# Substitutions in a 65-residue minibinder against the RNase P protein component

The target is the ribonuclease P protein component from an unclassified Nitrospirota, possibly one domain of it.

Target sequence: MKDIWIRSTWEYKKIYREGIKETGKRVIIYADQHEGEQSRFGIAVTRRIGKAVVRNRIKRVLREIIRKNLNHFQGGFNTAVVARVKIISSSFQEIENELLDLLKKSLGPKDP

Starting binder: MSELERKLLDMTTLRMMAYAHSLGVSARENKELYHEAVAAEEAGDGESSEESFRRRLLAYRRARQ

The two are predicted to dock like this:
């Protein structure tokens, strides 16, 4: 798989500064348009969410949802997905439904 | 109303930006129009940033056609 993951603090700061914010109950997304064709994704899970085991589980869940659905997302955006505290008490299905609703509504194909 | 205008009414800001980019509006131009829309909303113009962005995008496209 090509590397679609945003890793540097610098890239995250740019997305938070320049991107458009869309807020859900369990996640917030920030999407920053660029001139290239590739969309890349970052996942942020802060320490207030929980201990490392919990945070790593949440990261894995969010990465898997994004990976499974890459072909549904338009190119040209760098998107940060930020976990909110409610995600801790949420099922996989609840997280998946919300994240996909936000991403497809914002980054989906222009002709649904 | 135009077909473009009709399509944009049903879109969020991010979807409008993606659609405009497919029609030749650069990401830089999209973000400039959006920043202007945000500034207008903060100045008390009465339109949301989304409504203002849509209006500005339509005007930008018309001027370039």
């Amino acid at each position: 798989m090509k590397d679609i993951w945003i890793r540097s603090t610098w890239e995250y700061k740019k997305i938070y500064r320049e991107g458009i914010k869309e807020t859900g109950k369990r996640v917030i997304i920030y999407a920053d348009q660029h001139e290239g064709e590739q969309s890349r994704f970052g996942i942020a899970v802060t320490r207030r969410i929980g201990k490392a085991v919990v945070r790593n589980r949440i990261k894995r869940v969010l990465r898997e949802i994004i990976r499974k659905n890459l072909n549904h997302f338009q190119g040209g955006f760098n998107t940060a997905v930020v976990a909110r505290v409610k995600i801790i008490s949420s099922s996989f299905q609840e997280i998946e439904n919300e994240l996909l609703d936000l991403l497809k509504k914002s980054l989906g194909p222009k002709d649904p | 109303m135009s077909e473009l205008e009709r399509k944009l009414l049903d879109m969020t800001t991010l979807r409008m930006m993606a659609y405009a980019h497919s029609l030749g509006v650069s990401a830089r131009e999209n973000k400039e129009l959006y920043h202007e829309a945000v500034a207008a909303e903060e100045a008390g113009d009465g339109e949301s940033s989304e409504e203002s962005f849509r209006r500005r995008l339509l005007a930008y496209r018309r001027a370039r056609q």

Every structure and every verdict on binding below is computed from how good the modelled interface looks; nothing has been tested at the bench.

## 1. M11G + S26A

Both substitutions sit in binder loops. Met11 makes slight contact with the target's Lys110, and Ser26 only grazes the target's Glu35.

On the matter of M11G + S26A, binding is predicted to suffer badly. The model no longer settles on a way of docking, so there are no new contacts to read. The small contacts lost don't explain so large a drop. Glycine's flexibility may unsettle the loop, but that is a guess. The starting design remains the incumbent.

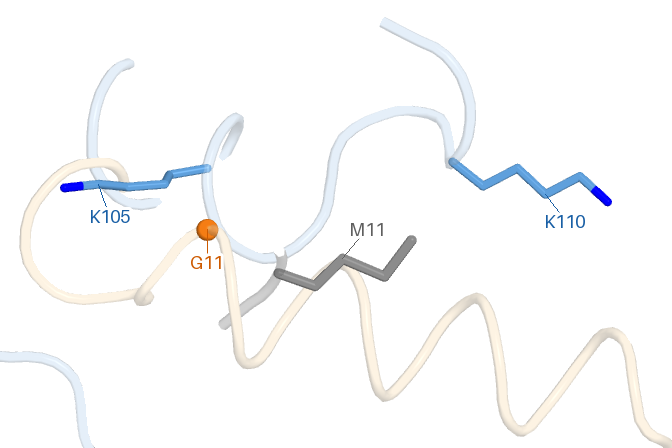
M11G in the binder (old side chain gray, new one orange), laid onto the earlier design's pose, with the target's Lys105 and Lys110 in blue. In every panel, a dashed line is a polar contact in that particular model; some don't hold up in repeat predictions, and the text doesn't count them.

## 2. S22A + Y34R

Ser22, in helix 2, makes a marginal contact with the target's Lys110. Tyr34, in helix 3, rests against the target's Ile20.

Bottom line on S22A + Y34R: poorer predicted binding. Ala22 has no lasting target contact, while Arg34 still lies against Ile20. Elsewhere, the binder loses Arg15's hydrogen bond to the backbone of Pro109, Met17's contact with Ile20 and His21's hydrogen bond to Glu35. A likely factor is that a charged arginine suits greasy Ile20 less well than an aromatic ring. The starting design stays.

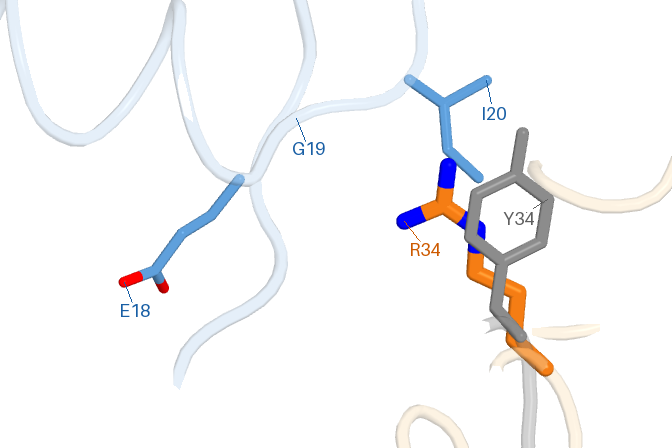
Y34R in the binder, near the target's Glu18, Gly19 and Ile20.

## 3. T13V + A27N

Thr13, in helix 2, lightly touches the target's Ile20. Ala27, in helix 3, sits against Gln33, His34 and Glu35 of the target, and its backbone hydrogen-bonds to Glu35.

Computed for T13V + A27N: much weaker binding to the target. The predicted complex has no dependable arrangement. Valine is close to threonine in size, whereas asparagine is bulkier than alanine, so crowding at position 27 is a plausible cause, though the pair doesn't separate the two. Neither substitution is kept.

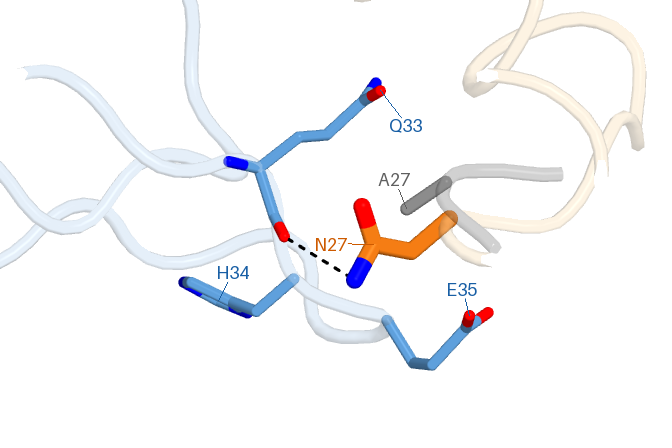
A27N in the binder, near the target's Gln33, His34 and Glu35.

## 4. R15E + K31F

Arg15, in helix 2, lies against the target's Gly108, and its side chain hydrogen-bonds to the backbone of Lys104, Lys105, Gly108 and Pro109. Lys31, in helix 3, forms salt bridges with the target's Glu18 and Asp32 and hydrogen-bonds to the backbone of Gln33, despite having the like-charged Lys14 close by.

Applied to this binder, R15E + K31F is predicted to be strongly detrimental to binding the target. Docking becomes uncertain, so no replacement contacts can be trusted. Phenylalanine has no charge to offer Glu18 and Asp32, which probably hurts; the share due to R15E can't be told. The starting design holds.

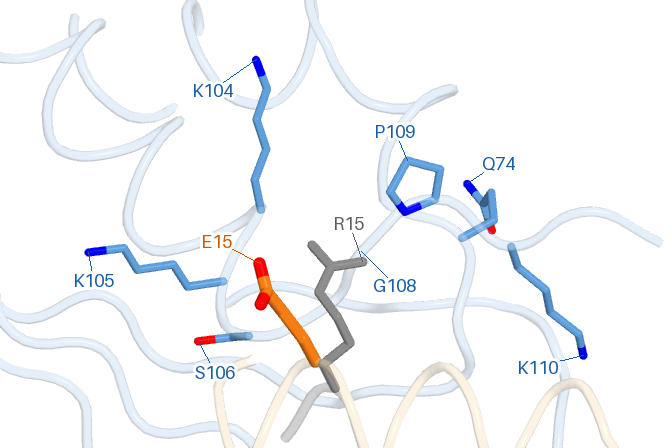
R15E in the binder, near the target's Gln74, Lys104, Lys105, Ser106, Gly108, Pro109 and Lys110.

## 5. T12S + A18T

Thr12, in a loop, leans on the target's Lys105. Ala18, in helix 2, touches the target's Phe77.

Carrying T12S + A18T, the binder forms a predicted interaction with the target that roughly matches the incumbent's. Ser12 now hydrogen-bonds to the backbone of Lys105, and Thr18 touches Gln74 instead of Phe77. Thr13 also meets Ile20, while His35 contacts Glu18 and hydrogen-bonds to its backbone. Serine keeps threonine's hydroxyl, and threonine is only modestly larger than alanine, which may be why little changes. With no gain, the pair isn't carried forward.

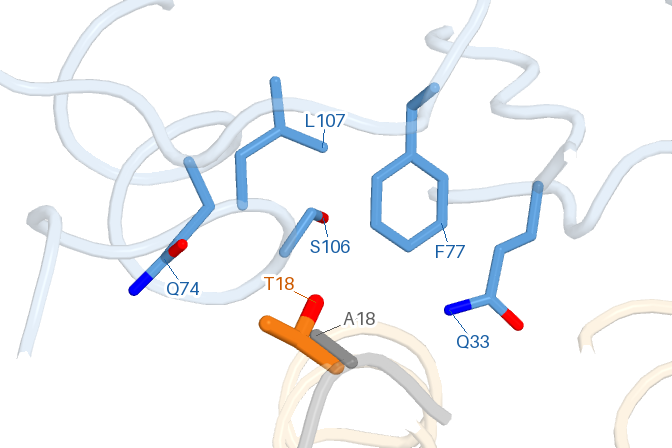
A18T in the binder, near the target's Gln33, Gln74, Phe77, Ser106 and Leu107.

## 6. A27M + R28N

These neighbors start helix 3. Ala27 touches the target's Gln33, His34 and Glu35, and both residues hydrogen-bond to Glu35 through their own backbones.

Scoring A27M + R28N suggests much poorer predicted binding to the target. The model finds no reliable placement. Methionine is far larger than alanine and may not fit where Ala27 lies so close to the target; what R28N adds is unclear. The incumbent is still the starting design.

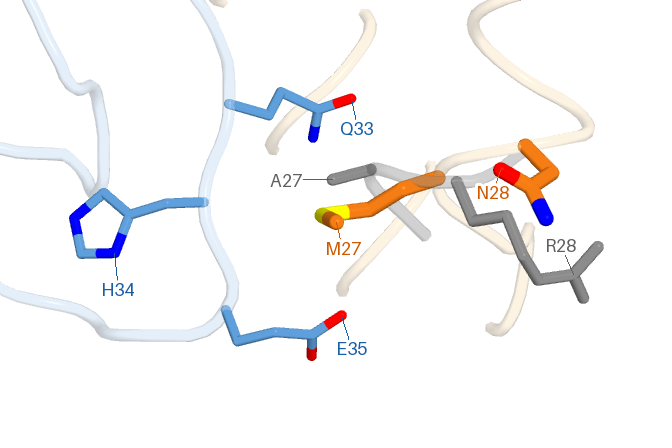
A27M + R28N in the binder, near the target's Gln33, His34 and Glu35.

## 7. Y19N + A27K

Tyr19, in helix 2, rests on the target's Lys110. Ala27 has the same contacts with Gln33, His34 and Glu35 as before.

On the matter of Y19N + A27K, binding is predicted to suffer severely. Once more the modelled pose can't be relied on. Lysine could in principle attract Glu35, so charge alone doesn't account for the result; its length at a tight position may matter more. Y19N could contribute too. Both are dropped.

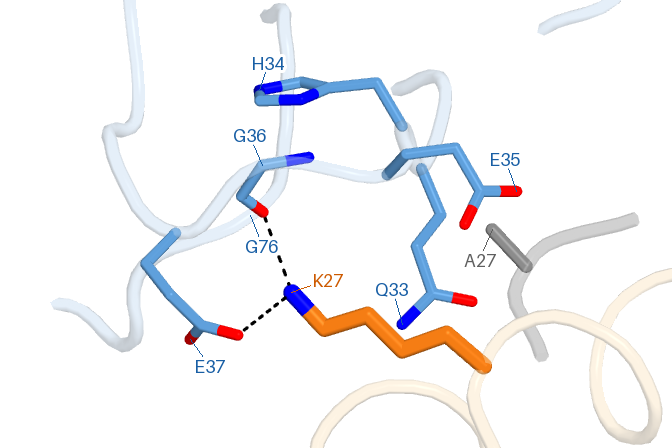
A27K in the binder, near the target's Gln33, His34, Glu35, Gly36, Glu37 and Gly76.

## 8. R15E + M17R

Arg15 holds the backbone of Lys104, Lys105, Gly108 and Pro109 through its side chain. Met17, also in helix 2, lies against the target's Ile20 and Gln33, with a backbone hydrogen bond to Gln33.

Bottom line on R15E + M17R: much poorer predicted binding. The prediction offers no trustworthy interface. Putting a charged arginine beside Ile20 is an evident risk, but R15E is present as well, so the blame can't be assigned. The starting design continues.

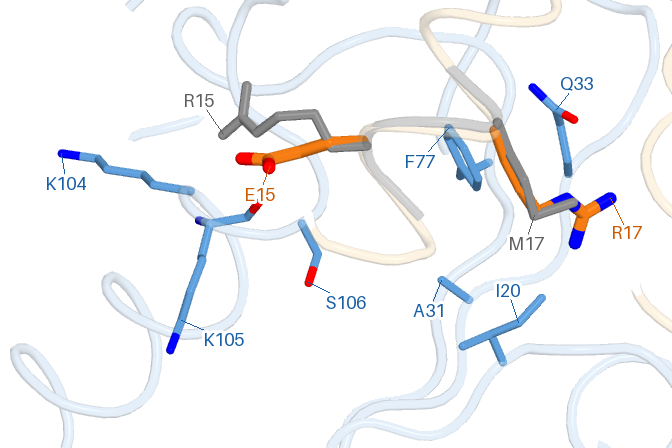
R15E + M17R in the binder, laid onto the earlier design's pose, near the target's Ile20, Ala31, Gln33, Phe77, Lys104, Lys105 and Ser106.

## 9. S26E + K31R

Ser26 only brushes the target's Glu35. Lys31 has its salt bridges with Glu18 and Asp32 and its side-chain hydrogen bond to the backbone of Gln33.

Computed for S26E + K31R: far weaker binding to the target. No firm docking emerges. Arginine keeps the positive charge, so loss of charge can't be the explanation here. Glu26 would sit near the target's like-charged Glu35, which may repel it. The incumbent is unchanged.

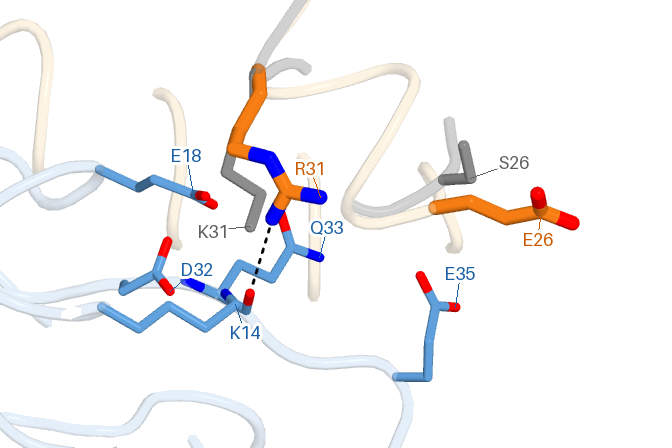
S26E + K31R in the binder, near the target's Lys14, Glu18, Asp32, Gln33 and Glu35.

## 10. Y19F + H21K

Tyr19 rests on the target's Lys110. His21, further along helix 2, touches Gln33 and hydrogen-bonds to Glu35.

Applied to this binder, Y19F + H21K is predicted to be beneficial for binding the target. Phe19 has no lasting target contact. Lys21 touches Gln33 and Glu35, and its side chain hydrogen-bonds to the backbone of His34, Glu35, Gly36 and Gly75. Arg15 also gains a backbone-to-backbone hydrogen bond with Ser106. The new contacts point to lysine's longer, positively charged side chain as the likely source of the gain, though the two substitutions weren't separated. Both are carried forward in the new incumbent.

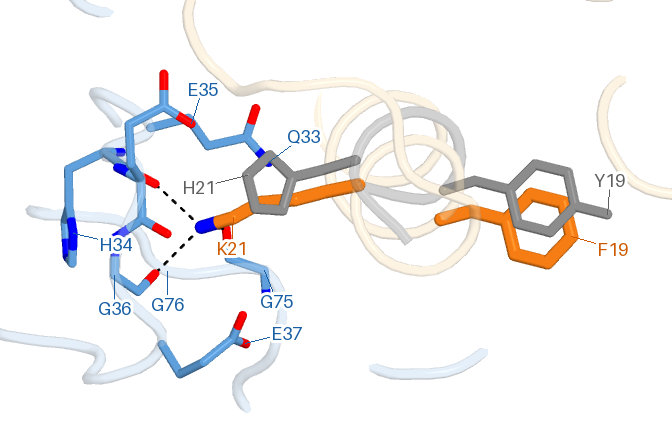
Y19F + H21K in the binder, near the target's Gln33, His34, Glu35, Gly36, Glu37, Gly75 and Gly76.

## 11. N30K + K31N

Asn30, in helix 3, hydrogen-bonds to the target's Gln33. Next to it, Lys31 forms salt bridges with Glu18 and Asp32, with Lys14 nearby.

Carrying N30K + K31N, the binder forms a predicted interaction with the target that is far weaker than the incumbent's. The docked arrangement is lost. The positive charge moves over by one residue, and neutral Asn31 can't form salt bridges with Glu18 and Asp32, a probable part of the problem. The incumbent keeps Asn30 and Lys31.

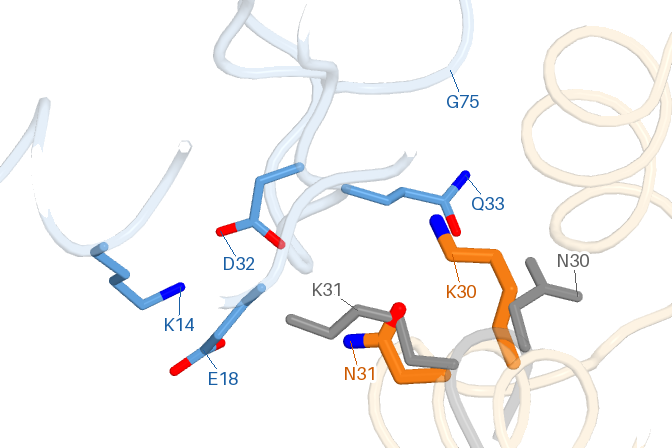
N30K + K31N in the binder, laid onto the earlier design's pose, near the target's Lys14, Glu18, Asp32, Gln33 and Gly75.

## 12. L14F + R15E

Leu14, in helix 2, touches the target's Ile20, Ala31, Phe77, Ser106 and Leu107. Arg15 contacts Lys105, Ser106 and Gly108, shares a backbone-to-backbone hydrogen bond with Ser106, and reaches the backbone of Pro109 with its side chain.

Scoring L14F + R15E suggests far better predicted binding to the target. Phe14 meets Ile20, Ala31, Phe73, Phe77 and Leu103, while Glu15 contacts Lys104 and forms a salt bridge with it. Met17 also touches Phe77, and Tyr34 and His35 hydrogen-bond to the backbone of Lys21 and Glu18, respectively. A larger aromatic ring among greasy residues and a negative charge beside a lysine both make sense, but their shares are unknown. Both join Phe19 and Lys21 in the new incumbent.

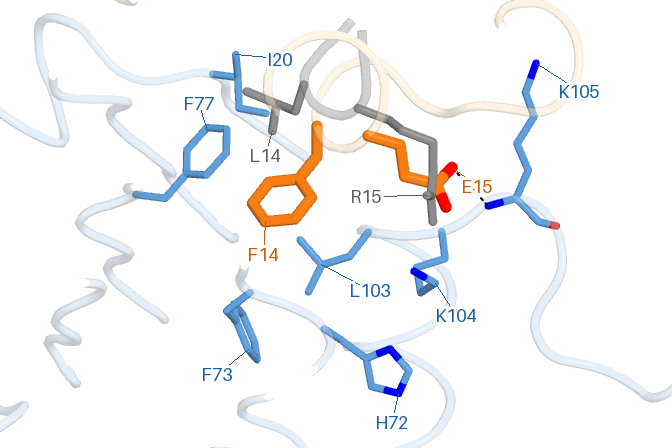
L14F + R15E in the binder, near the target's Ile20, His72, Phe73, Phe77, Leu103, Lys104 and Lys105.

## 13. F14H + E15Y

Phe14 now sits among Ile20, Ala31, Phe73, Phe77 and Leu103 of the target, and Glu15 has its salt bridge with Lys104.

On the matter of F14H + E15Y, binding is predicted to suffer. His14 keeps Ile20, Phe77 and Leu103 but loses Ala31 and Phe73. Tyr15 touches Lys105 and Leu107, without the salt bridge. Histidine is more polar than phenylalanine and probably less at home in this greasy patch, and the lost charge pairing may add to the cost. Phe14 and Glu15 stay.

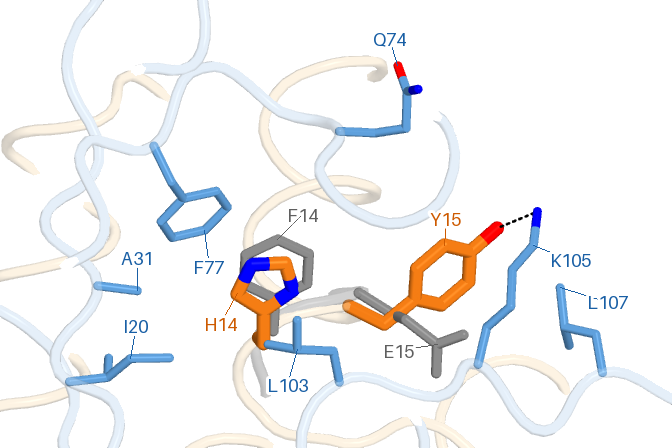
F14H + E15Y in the binder, near the target's Ile20, Ala31, Gln74, Phe77, Leu103, Lys105 and Leu107.

## 14. K21Y + A27L

Lys21 touches Gln33 and Glu35 and reaches the backbone of His34, Glu35, Gly36 and Gly75. Ala27 sits against Gln33, His34 and Glu35, with its backbone bonded to Glu35.

Bottom line on K21Y + A27L: much poorer predicted binding. The model can't place the binder dependably. Tyrosine lacks lysine's positive charge and leucine is bulkier than alanine; either could be responsible. The incumbent stands.

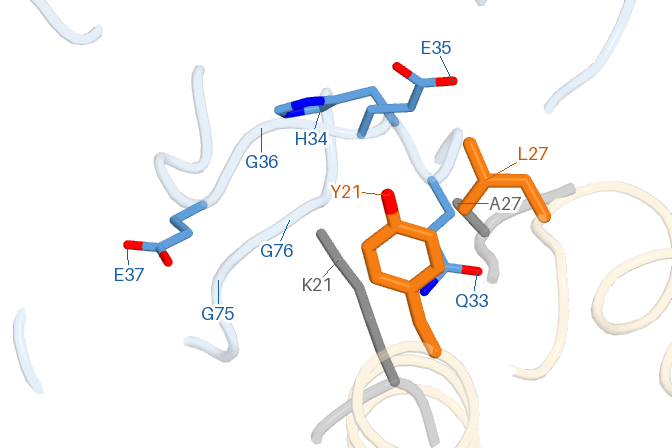
K21Y + A27L in the binder, near the target's Gln33, His34, Glu35, Gly36, Glu37, Gly75 and Gly76.

## 15. T12Y + A27H

In the incumbent, Thr12 touches Leu103, Lys104 and Lys105, and its side chain hydrogen-bonds to the backbone of Leu103. Ala27 is as described above.

Computed for T12Y + A27H: far weaker binding to the target. No credible interface remains. Both replacements are much larger than the residues they displace, so crowding is the simplest inference, at one site or both. Thr12 and Ala27 are retained.

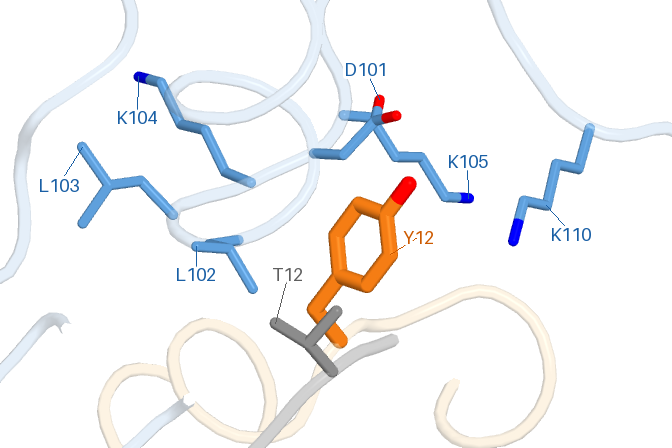
T12Y in the binder, near the target's Asp101, Leu102, Leu103, Lys104, Lys105 and Lys110.

## 16. F14W + K21T

Phe14 fills the greasy patch formed by Ile20, Ala31, Phe73, Phe77 and Leu103, and Lys21 holds the Glu35 region.

Applied to this binder, F14W + K21T is predicted to be severely detrimental to binding the target. The pose is again too uncertain to interpret. Threonine is shorter than lysine and uncharged, so it probably can't replace those contacts; tryptophan may also be too large, but the pair leaves that open. Neither is adopted.

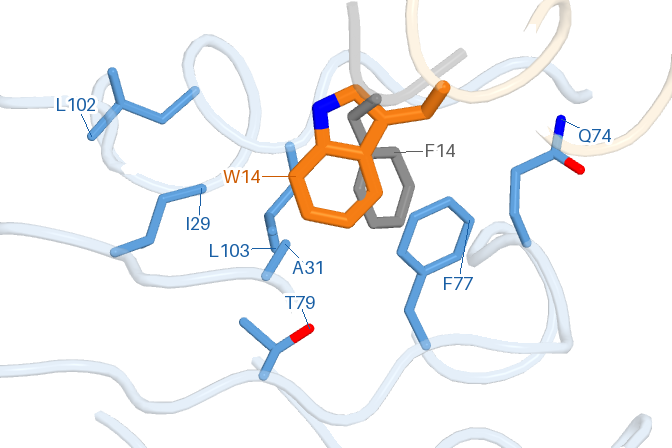
F14W in the binder, near the target's Ile29, Ala31, Gln74, Phe77, Thr79, Leu102 and Leu103.

## The best design

The overall best is the mutant from section 12, the starting design plus L14F, R15E, Y19F and H21K. It is predicted to bind far better than the start.

Final binder: MSELERKLLDMTTFEMMAFAKSLGVSARENKELYHEAVAAEEAGDGESSEESFRRRLLAYRRARQ

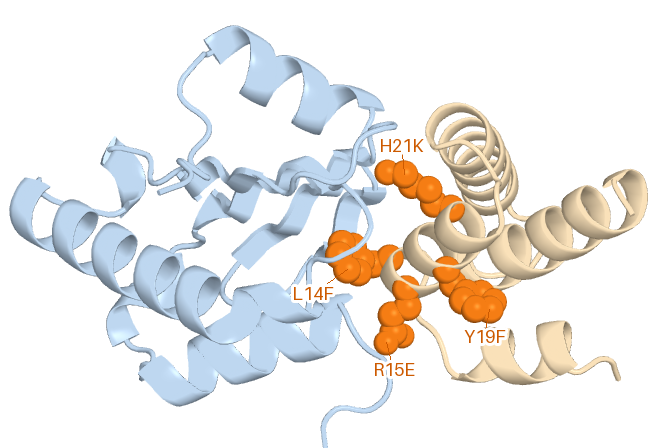
The whole final complex, target pale blue and binder pale orange, with the side chains that differ from the start shown as orange spheres.

## What this target wants from a binder

The predictions favor a greasy, aromatic side chain at binder position 14, facing the target's Ile20, Ala31, Phe73, Phe77 and Leu103. Phenylalanine is the best seen; histidine and tryptophan both came out worse, each alongside another substitution. Met17 and Tyr34 support the same area around Ile20, and arginine did poorly at either position, again in pairs.

Charge should complement the target. Glu15 suits Lys104, although R15E also appeared in two failed pairs, so it is no guarantee of success. Lys21 suits the stretch around Glu35, where tyrosine and threonine fared badly in company. Lys31 pairs with Glu18 and Asp32; phenylalanine, asparagine and even arginine failed there, so charge alone may not be enough.

Keep position 27 small. Asparagine, methionine, lysine, leucine and histidine all failed in place of alanine, always with a partner substitution, but the pattern is consistent. Position 12 appears to tolerate serine, while tyrosine there was part of a failed pair. Avoid bulk where the binder runs close to the target, and avoid negative charge near Glu35.